# Designing a helical minibinder against a TerD domain-containing protein

The site on this TerD domain-containing protein mixes hydrophobic side chains, exposed backbone, acids and bases across strands, loops and a helix. A binder must cover the nonpolar surface while accommodating the polar groups around it. All structures and outcomes here are computed, so every statement about binding is a prediction from a modelled interface.

Target sequence: MSGLNSGLNKGLGRVEVTLRWDPAPIGAPAHDLDIVAGVFTADEPYGAPVQLVHFGSRSPDGTITLHRDSRTGQGFGYDEAMTLELDRLAPRYARVVVGVAIQQGGGRLAFGDIANTGIRVREGYTDLLVHDFADVPDALAATVVEFTRDGAEGWAYRPISHGYDADPQTFATLLGSARP

Starting binder: NVARLRKEIEALEDQIYALLQKMRARRQRGDDDEEAEEADEERLEELYEARREVFEELEAELQ

Folding the sequences together gives this model.
């Protein structure tokens, strides 16, 4: 039965997001970035997230998990990765927004202050989106991509690059406001 | 009892956030205390499991 498709309604199932950036120079405040994700219902897709993943956490239903592979490293760049199992989300969830926030504990730090920041969104071996934040150099946080579905339709994606002058906690509350 | 379950989730999320910030602060200052890191990781898993259980109960109440 493999190879039977009913058309263009097959959607994204499992997505991987990876984030890389260069560390701060020795003696400077650390560069510390986090991938953030919000999950929204079909009824309020632009409202407050019903599930939120930030700061190295996982979603309450376990479908979205954040990993930080280089938390103890002192070499080139740090990596953070997020796994989104979109096909396991309950039917009432219709929008997921992914963004990046920069920790502000050492004073103001914007994307333009951090070398070699890059984010990659993949399904399997297919790159869906690659983004370097060059369009938001003065932002402290930015949205990157949204995933949406309409009823029983499969998940689709769309880039959304909106910069915010917000600390990470405030940015988490604003994820729903980003519109394509 | 949706109101009680929402309150329980909020309390667990506050504890998760506080623990994550504690672990982040340890790493930023370069403190290589493996025993503390292991203890915090074990506590974090306990909190995640507790929140998942409450969330599943809340989801069942909302159906």
């Amino acid at each position: 039965m493999s190879g039977l498709n009913s058309g263009l309604n097959k959607g994204l199932g499992r997505v991987e997001v990876t984030l890389r950036w260069d560390p701060a120079p020795i003696g400077a405040p650390a560069h510390d970035l986090d991938i953030v994700a919000g999950v929204f219902t079909a009824d309020e897709p632009y409202g407050a997230p019903v599930q939120l993943v930030h700061f190295g956490s996982r979603s309450p239903d376990g479908t979205i998990t954040l990993h930080r592979d280089s938390r103890t490293g002192q070499g080139f760049g740090y990596d953070e990765a997020m796994t989104l199992e979109l096909d396991r989300l309950a039917p009432r969830y219709a929008r997921v927004v992914v963004g990046v926030a920069i920790q502000q504990g050492g004073g103001r730090l914007a994307f333009g202050d951090i070398a070699n920041t890059g984010i990659r969104v993949r399904e399997g071996y297919t790159d869906l989106l690659v983004h370097d934040f060059a369009d938001v150099p003065d932002a402290l946080a930015a949205t990157v991509v949204e995933f949406t579905r309409d009823g029983a339709e499969g998940w689709a994606y769309r880039p959304i690059s909106h910069g915010y002058d917000a600390d990470p906690q405030t940015f988490a509350t604003l994820l729903g406001s980003a519109r394509p | 009892n949706v109101a009680r379950l929402r309150k329980e989730i909020e309390a667990l999320e506050d504890q998760i956030y506080a623990l994550l910030q504690k672990m982040r602060a340890r790493r930023q200052r370069g403190d290589d205390d493996e025993e503390a890191e292991e203890a915090d990781e074990e506590r974090l898993e306990e909190l995640y499991e507790a929140r998942r259980e409450v969330f599943e109960e809340l989801e069942a109440e909302l159906q």

The binder meets the target with two helices. Every change is made in the binder, on the best design so far, and is judged against that design.

## The target's F55 loop and the region around R92

Mutant L20F/E59K is predicted to have greatly diminished binding. Beforehand, L20 on the first helix rests on target F55, G56 and S57, while E59 on the second forms a salt bridge with target R92 and a hydrogen bond with Y93. The variant cannot be placed reliably. Added bulk and charge reversal are both plausible causes.

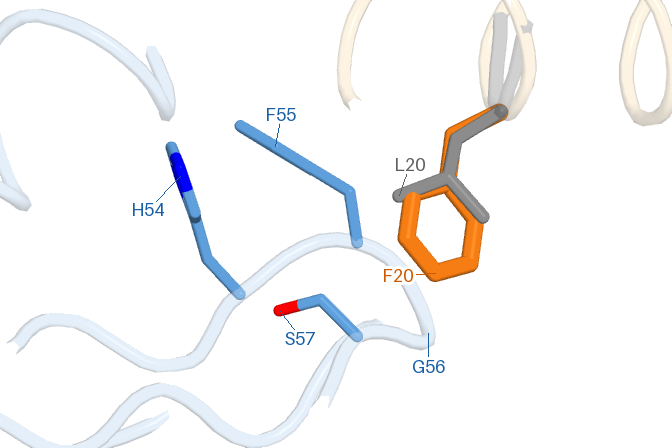
L20F is laid onto the earlier pose near target H54, F55, G56 and S57, with the old side chain gray, the new one orange and target residues blue. Only one of the repeated predictions is pictured each time, with dashes for its possible hydrogen bonds; the text counts only contacts that most of the models share.

Consider Q21W, which raises predicted affinity. Q21, on the first helix, has no lasting contact, whereas W21 lies against target F55 and Q103. The broad indole ring probably covers surface that glutamine leaves exposed. Binder R6 also gains a hydrogen bond to the backbone of target P49. Q21W is carried forward.

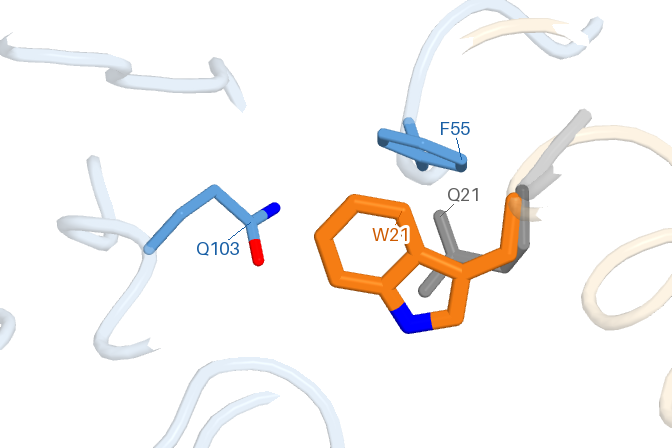
Q21W is shown with target F55 and Q103.

For the E13S/E59V variant, the modelled interface binds much worse. E13, on the first helix, only grazes target L52 and P60, and serine makes no stable contact. V59 still touches target R92 but can form neither the salt bridge nor the hydrogen bond to Y93, which is the likelier loss.

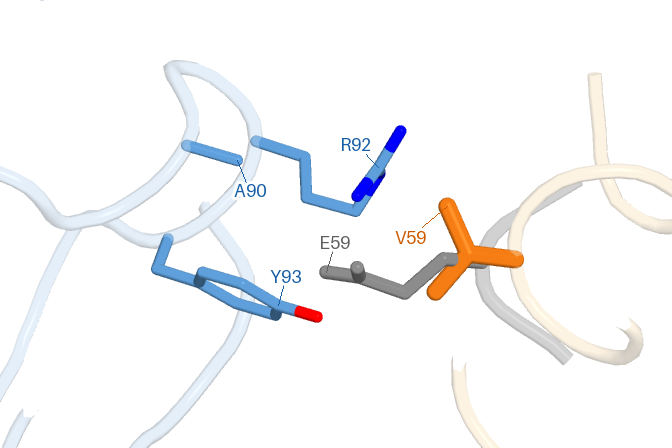
E59V is shown with target A90, R92 and Y93.

With Y48F/F55M, predicted binding deteriorates sharply. On the second helix, Y48 lies against target R58, and the binder's own F55 against target Q51, P60 and D61. The changes remove a hydroxyl and replace a rigid ring with a flexible chain. No dependable pose emerges to distinguish their effects.

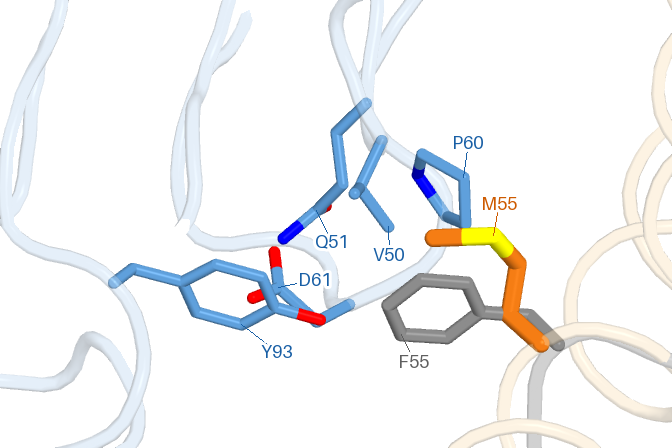
Binder F55M is laid onto the earlier pose near target V50, Q51, P60, D61 and Y93.

The L20R/A36E variant, set against the best design so far, is predicted to be a far weaker binder. R20 keeps leucine's contacts with target F55 and S57 and adds a hydrogen bond to the F55 backbone. Position 36, on the second helix, has no steady contact in either form. Binder R6 and L62 lose their contacts with target P49 and R92, so the long arginine may displace the binder, although it is not tested alone.

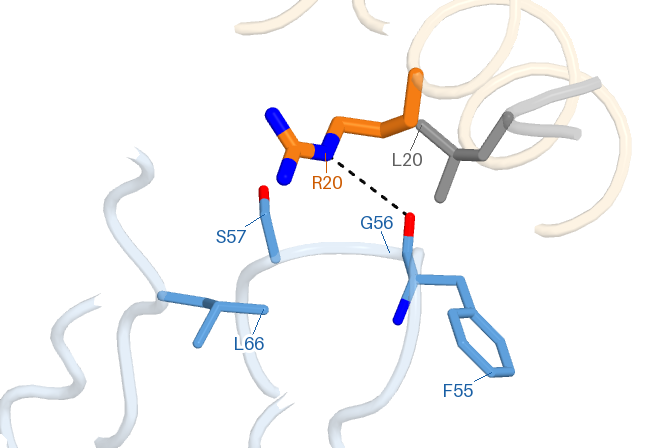
L20R is shown with target F55, G56, S57 and L66.

## The acidic patch and its surroundings

It would seem that Q28N leaves predicted affinity about where it was. Q28, on the first helix, hydrogen-bonds to target D32, which the shorter asparagine scarcely reaches. That bond apparently contributes little, and Q28 is retained.

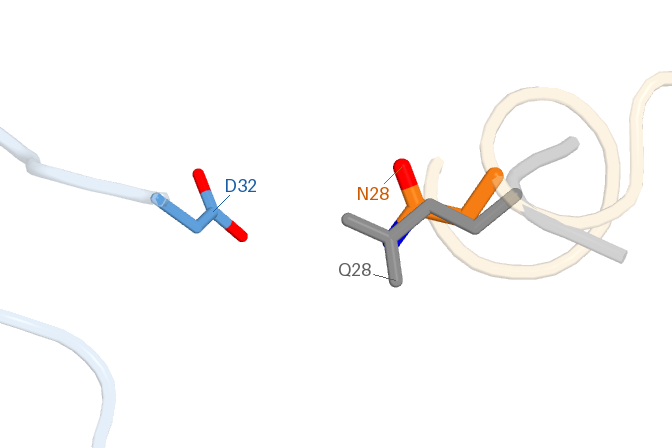
Q28N is shown with target D32.

Mutant Y17E/Y48I has strongly diminished binding in the model. Y17, on the first helix, lies against target H54, while glutamate touches target F55 instead. I48 hardly reaches target R58, and binder L20 and L62 also lose contacts. Removing two aromatic rings probably leaves the helices fitting less closely.

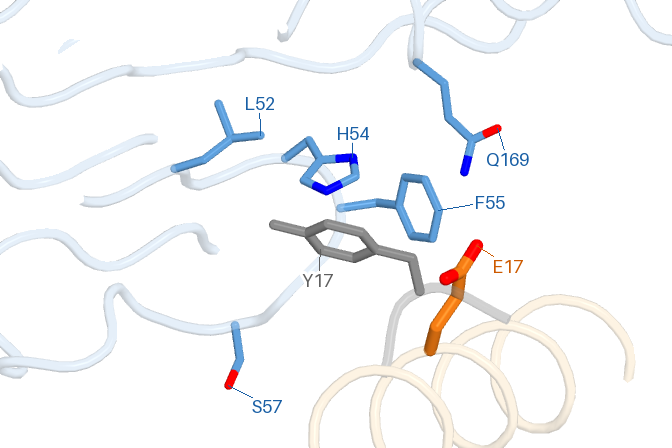
Y17E is shown with target L52, H54, F55, S57 and Q169.

Consider E59K alone, which lowers predicted affinity greatly. The acid that pairs with target R92 and Y93 becomes a base, and no reliable pose is found. Repulsion from R92 is a reasonable inference. This change could also account for the L20F/E59K result, leaving the effect of L20F unresolved.

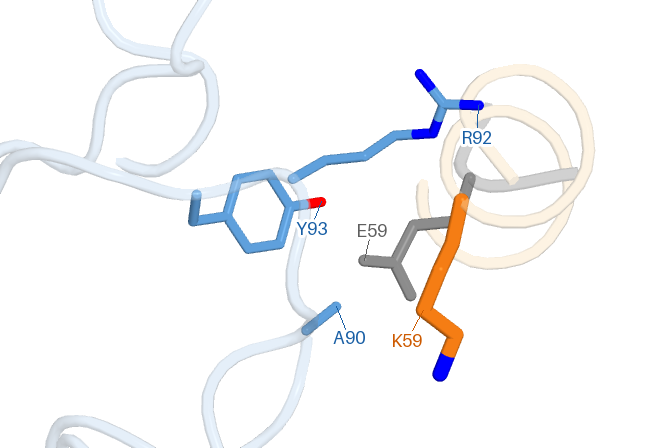
E59K is shown with target A90, R92 and Y93.

For the W21V/R24K variant, the interface is predicted to bind worse. Valine gives up the tryptophan's contacts with target F55 and Q103. R24, on the first helix, forms salt bridges with target D32 and D34, whereas lysine keeps only the one to D32. Both the smaller side chain at 21 and the loss of arginine's forked charged group may contribute.

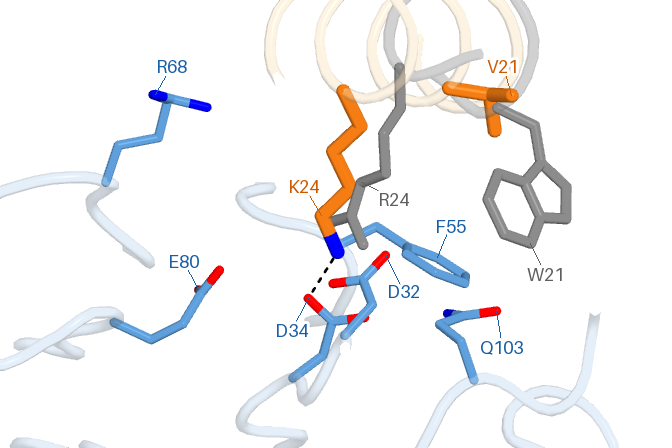
W21V and R24K are shown with target D32, D34, F55, R68, E80 and Q103.

## Both helices along the target's central stretch

With Y17I/F55V, modelled binding deteriorates severely, and the complex has no trustworthy pose. Y17 had rested on target H54, and binder F55 on target Q51, P60 and D61. Shorter, branched side chains may be unable to replace these flat rings, but their separate costs are unknown.

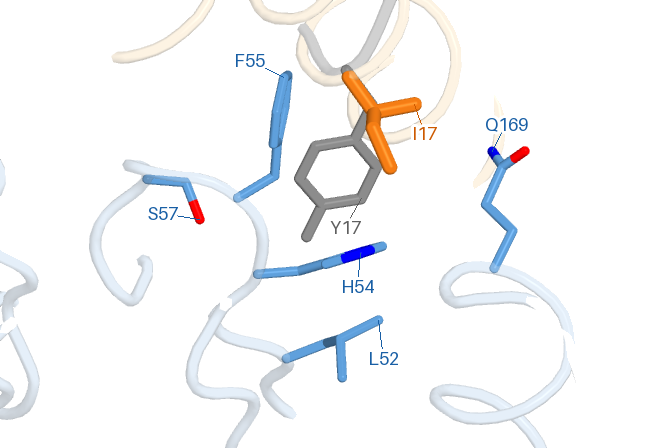
Y17I is laid onto the earlier pose near target L52, H54, F55, S57 and Q169.

The L20Q/E45S variant is expected to be a much weaker binder than the best design so far. Q20 gains a hydrogen bond to the backbone of target G56 but loses leucine's packing on target F55. On the second helix, S45 gives up the glutamate's salt bridge with target R58. The new hydrogen bond does not appear to compensate.

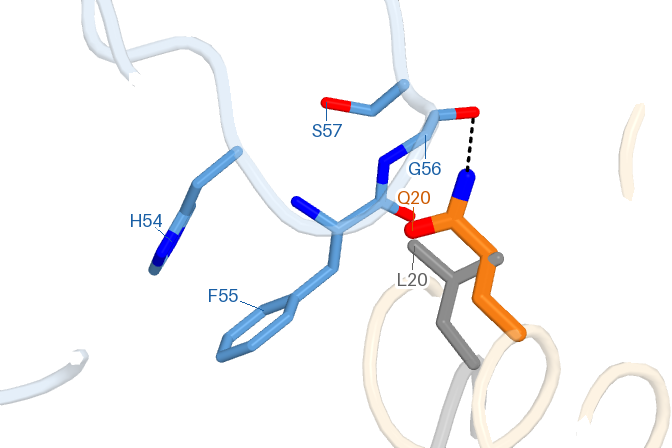
L20Q is shown with target H54, F55, G56 and S57.

L20Y/F55V leaves predicted affinity far lower. It puts a large ring where leucine meets target F55 and S57, and removes the binder ring that lies on target P60. Crowding at one site and a gap at the other are possible, but the pose is too uncertain to confirm either.

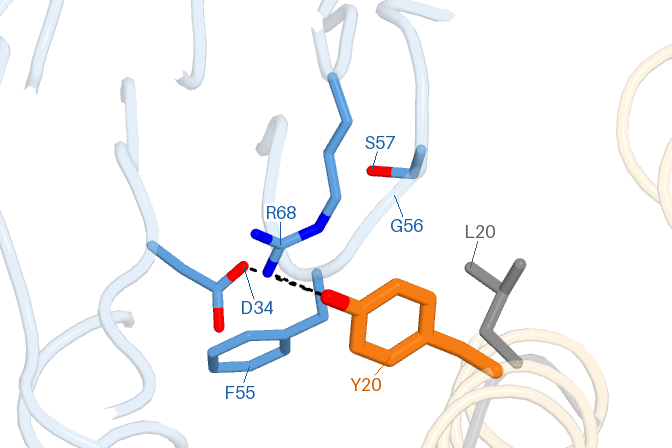
L20Y is shown with target D34, F55, G56, S57 and R68.

## The first helix, target V50 to L52 and Q169

Mutant E13H/L20A has greatly enhanced predicted binding. Where E13 only brushes the target, H13 lies along target V50, Q51 and L52. A20 touches target F55 and G56, in place of leucine's F55 and S57. Binder R6 leaves target P49 for a hydrogen bond with T41, a salt bridge with D43 and packing on E44, while binder E45 loses its salt bridge with target R58.

A ring at 13 and less bulk at 20 may together let the helix settle closer, though neither can be credited alone. Both changes are carried forward.

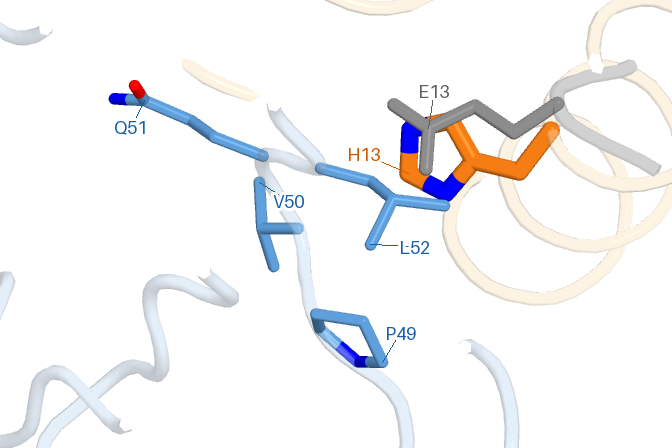
E13H is shown with target P49, V50, Q51 and L52, with the old binder laid onto the new pose.

Consider R6H/R24Q, which lowers computed affinity. H6 abandons the arginine's contacts with target T41, D43 and E44 and merely skims A48 and V50. Q24 stays against target F55 but loses the salt bridges with D32 and D34. Binder Y17 and W21 gain contacts with this acidic pair, apparently too little to replace the two positive charges.

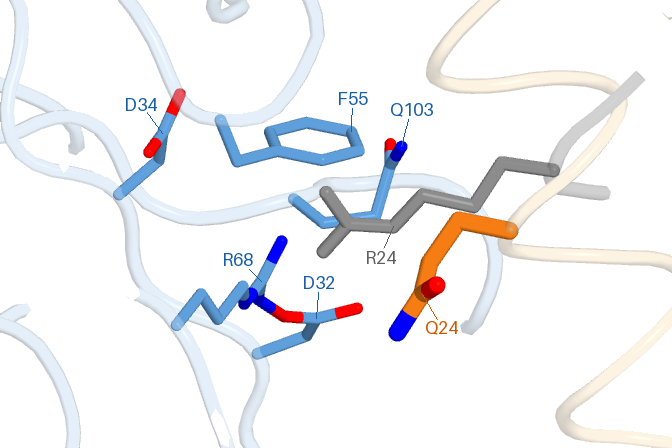
R24Q is shown with target D32, D34, F55, R68 and Q103.

For the D14H/A18I variant, the modelled interface binds better. These positions lie one turn apart on the first helix, facing Q169 on a target helix. D14 makes a backbone-mediated hydrogen bond with Q169, and A18 barely reaches it. H14 and I18 both pack against it, suggesting that fuller coverage outweighs the hydrogen bonds lost here and at binder Y17 and R51. The pair is carried forward.

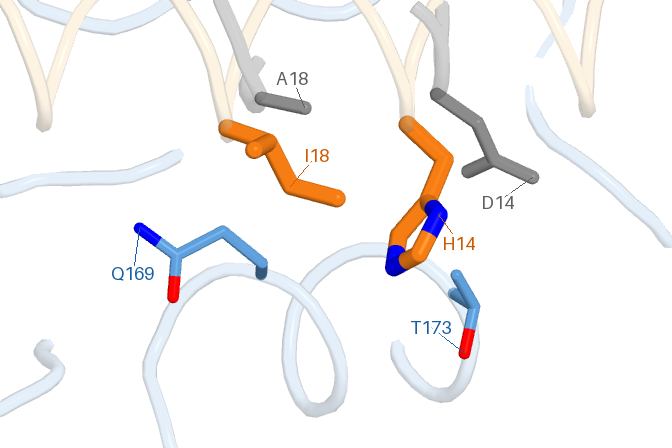
D14H and A18I are shown with target Q169 and T173.

With R6E/H13Q, predicted binding deteriorates greatly. E6 loses the arginine's interactions and puts a negative charge beside target E44. Q13 hydrogen-bonds to the backbone of target P49 and L52 but no longer packs on V50. Binder H14 and I18 also lose contact with target Q169. Charge repulsion is a plausible cause, though it is not isolated.

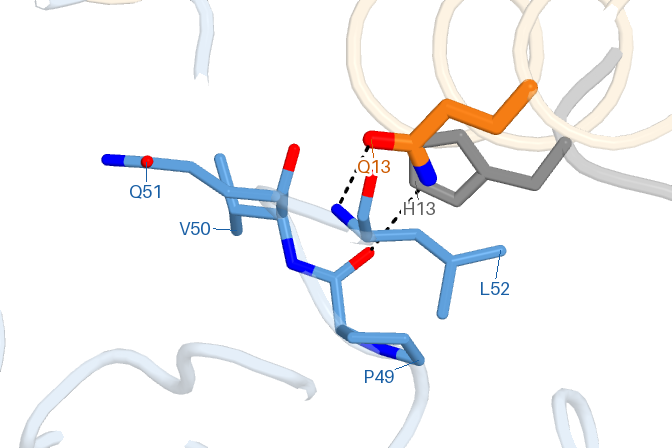
H13Q is shown with target P49, V50, Q51 and L52.

## The interface as a whole

The best design overall carries E13H/D14H/A18I/L20A/Q21W. It is predicted to bind far better than the starting binder, and its interface is modelled with confidence.

Final binder: NVARLRKEIEALHHQIYILAWKMRARRQRGDDDEEAEEADEERLEELYEARREVFEELEAELQ

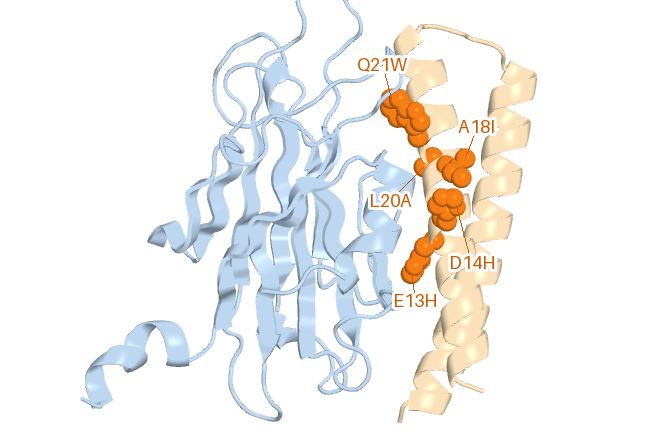
The final complex is shown with the target pale blue, the binder pale orange and the side chains that differ from the start as orange spheres.

The predictions favor a first helix that covers the target with rings. Binder W21 lies on target F55 and Q103, H13 follows target V50 to L52, and Y17 reaches target V36, H54, F55 and the helix bearing Q169 while hydrogen-bonding to D34. Binder H14 and I18 together cover target Q169. Position 20 appears to suit a small side chain, and the second helix fares best with Y48 and F55 intact, although this evidence comes from paired changes.

Around this packing, the models favor complementary charges: binder arginines at 6 and 24 facing target D43 and the D32/D34 pair, and glutamate at 59 facing target R92 and Y93. They argue most directly against a positive charge at 59. They also caution against an acid at 6, long or bulky side chains at 20, and trading the interface rings for smaller or more flexible groups, even where a new hydrogen bond forms.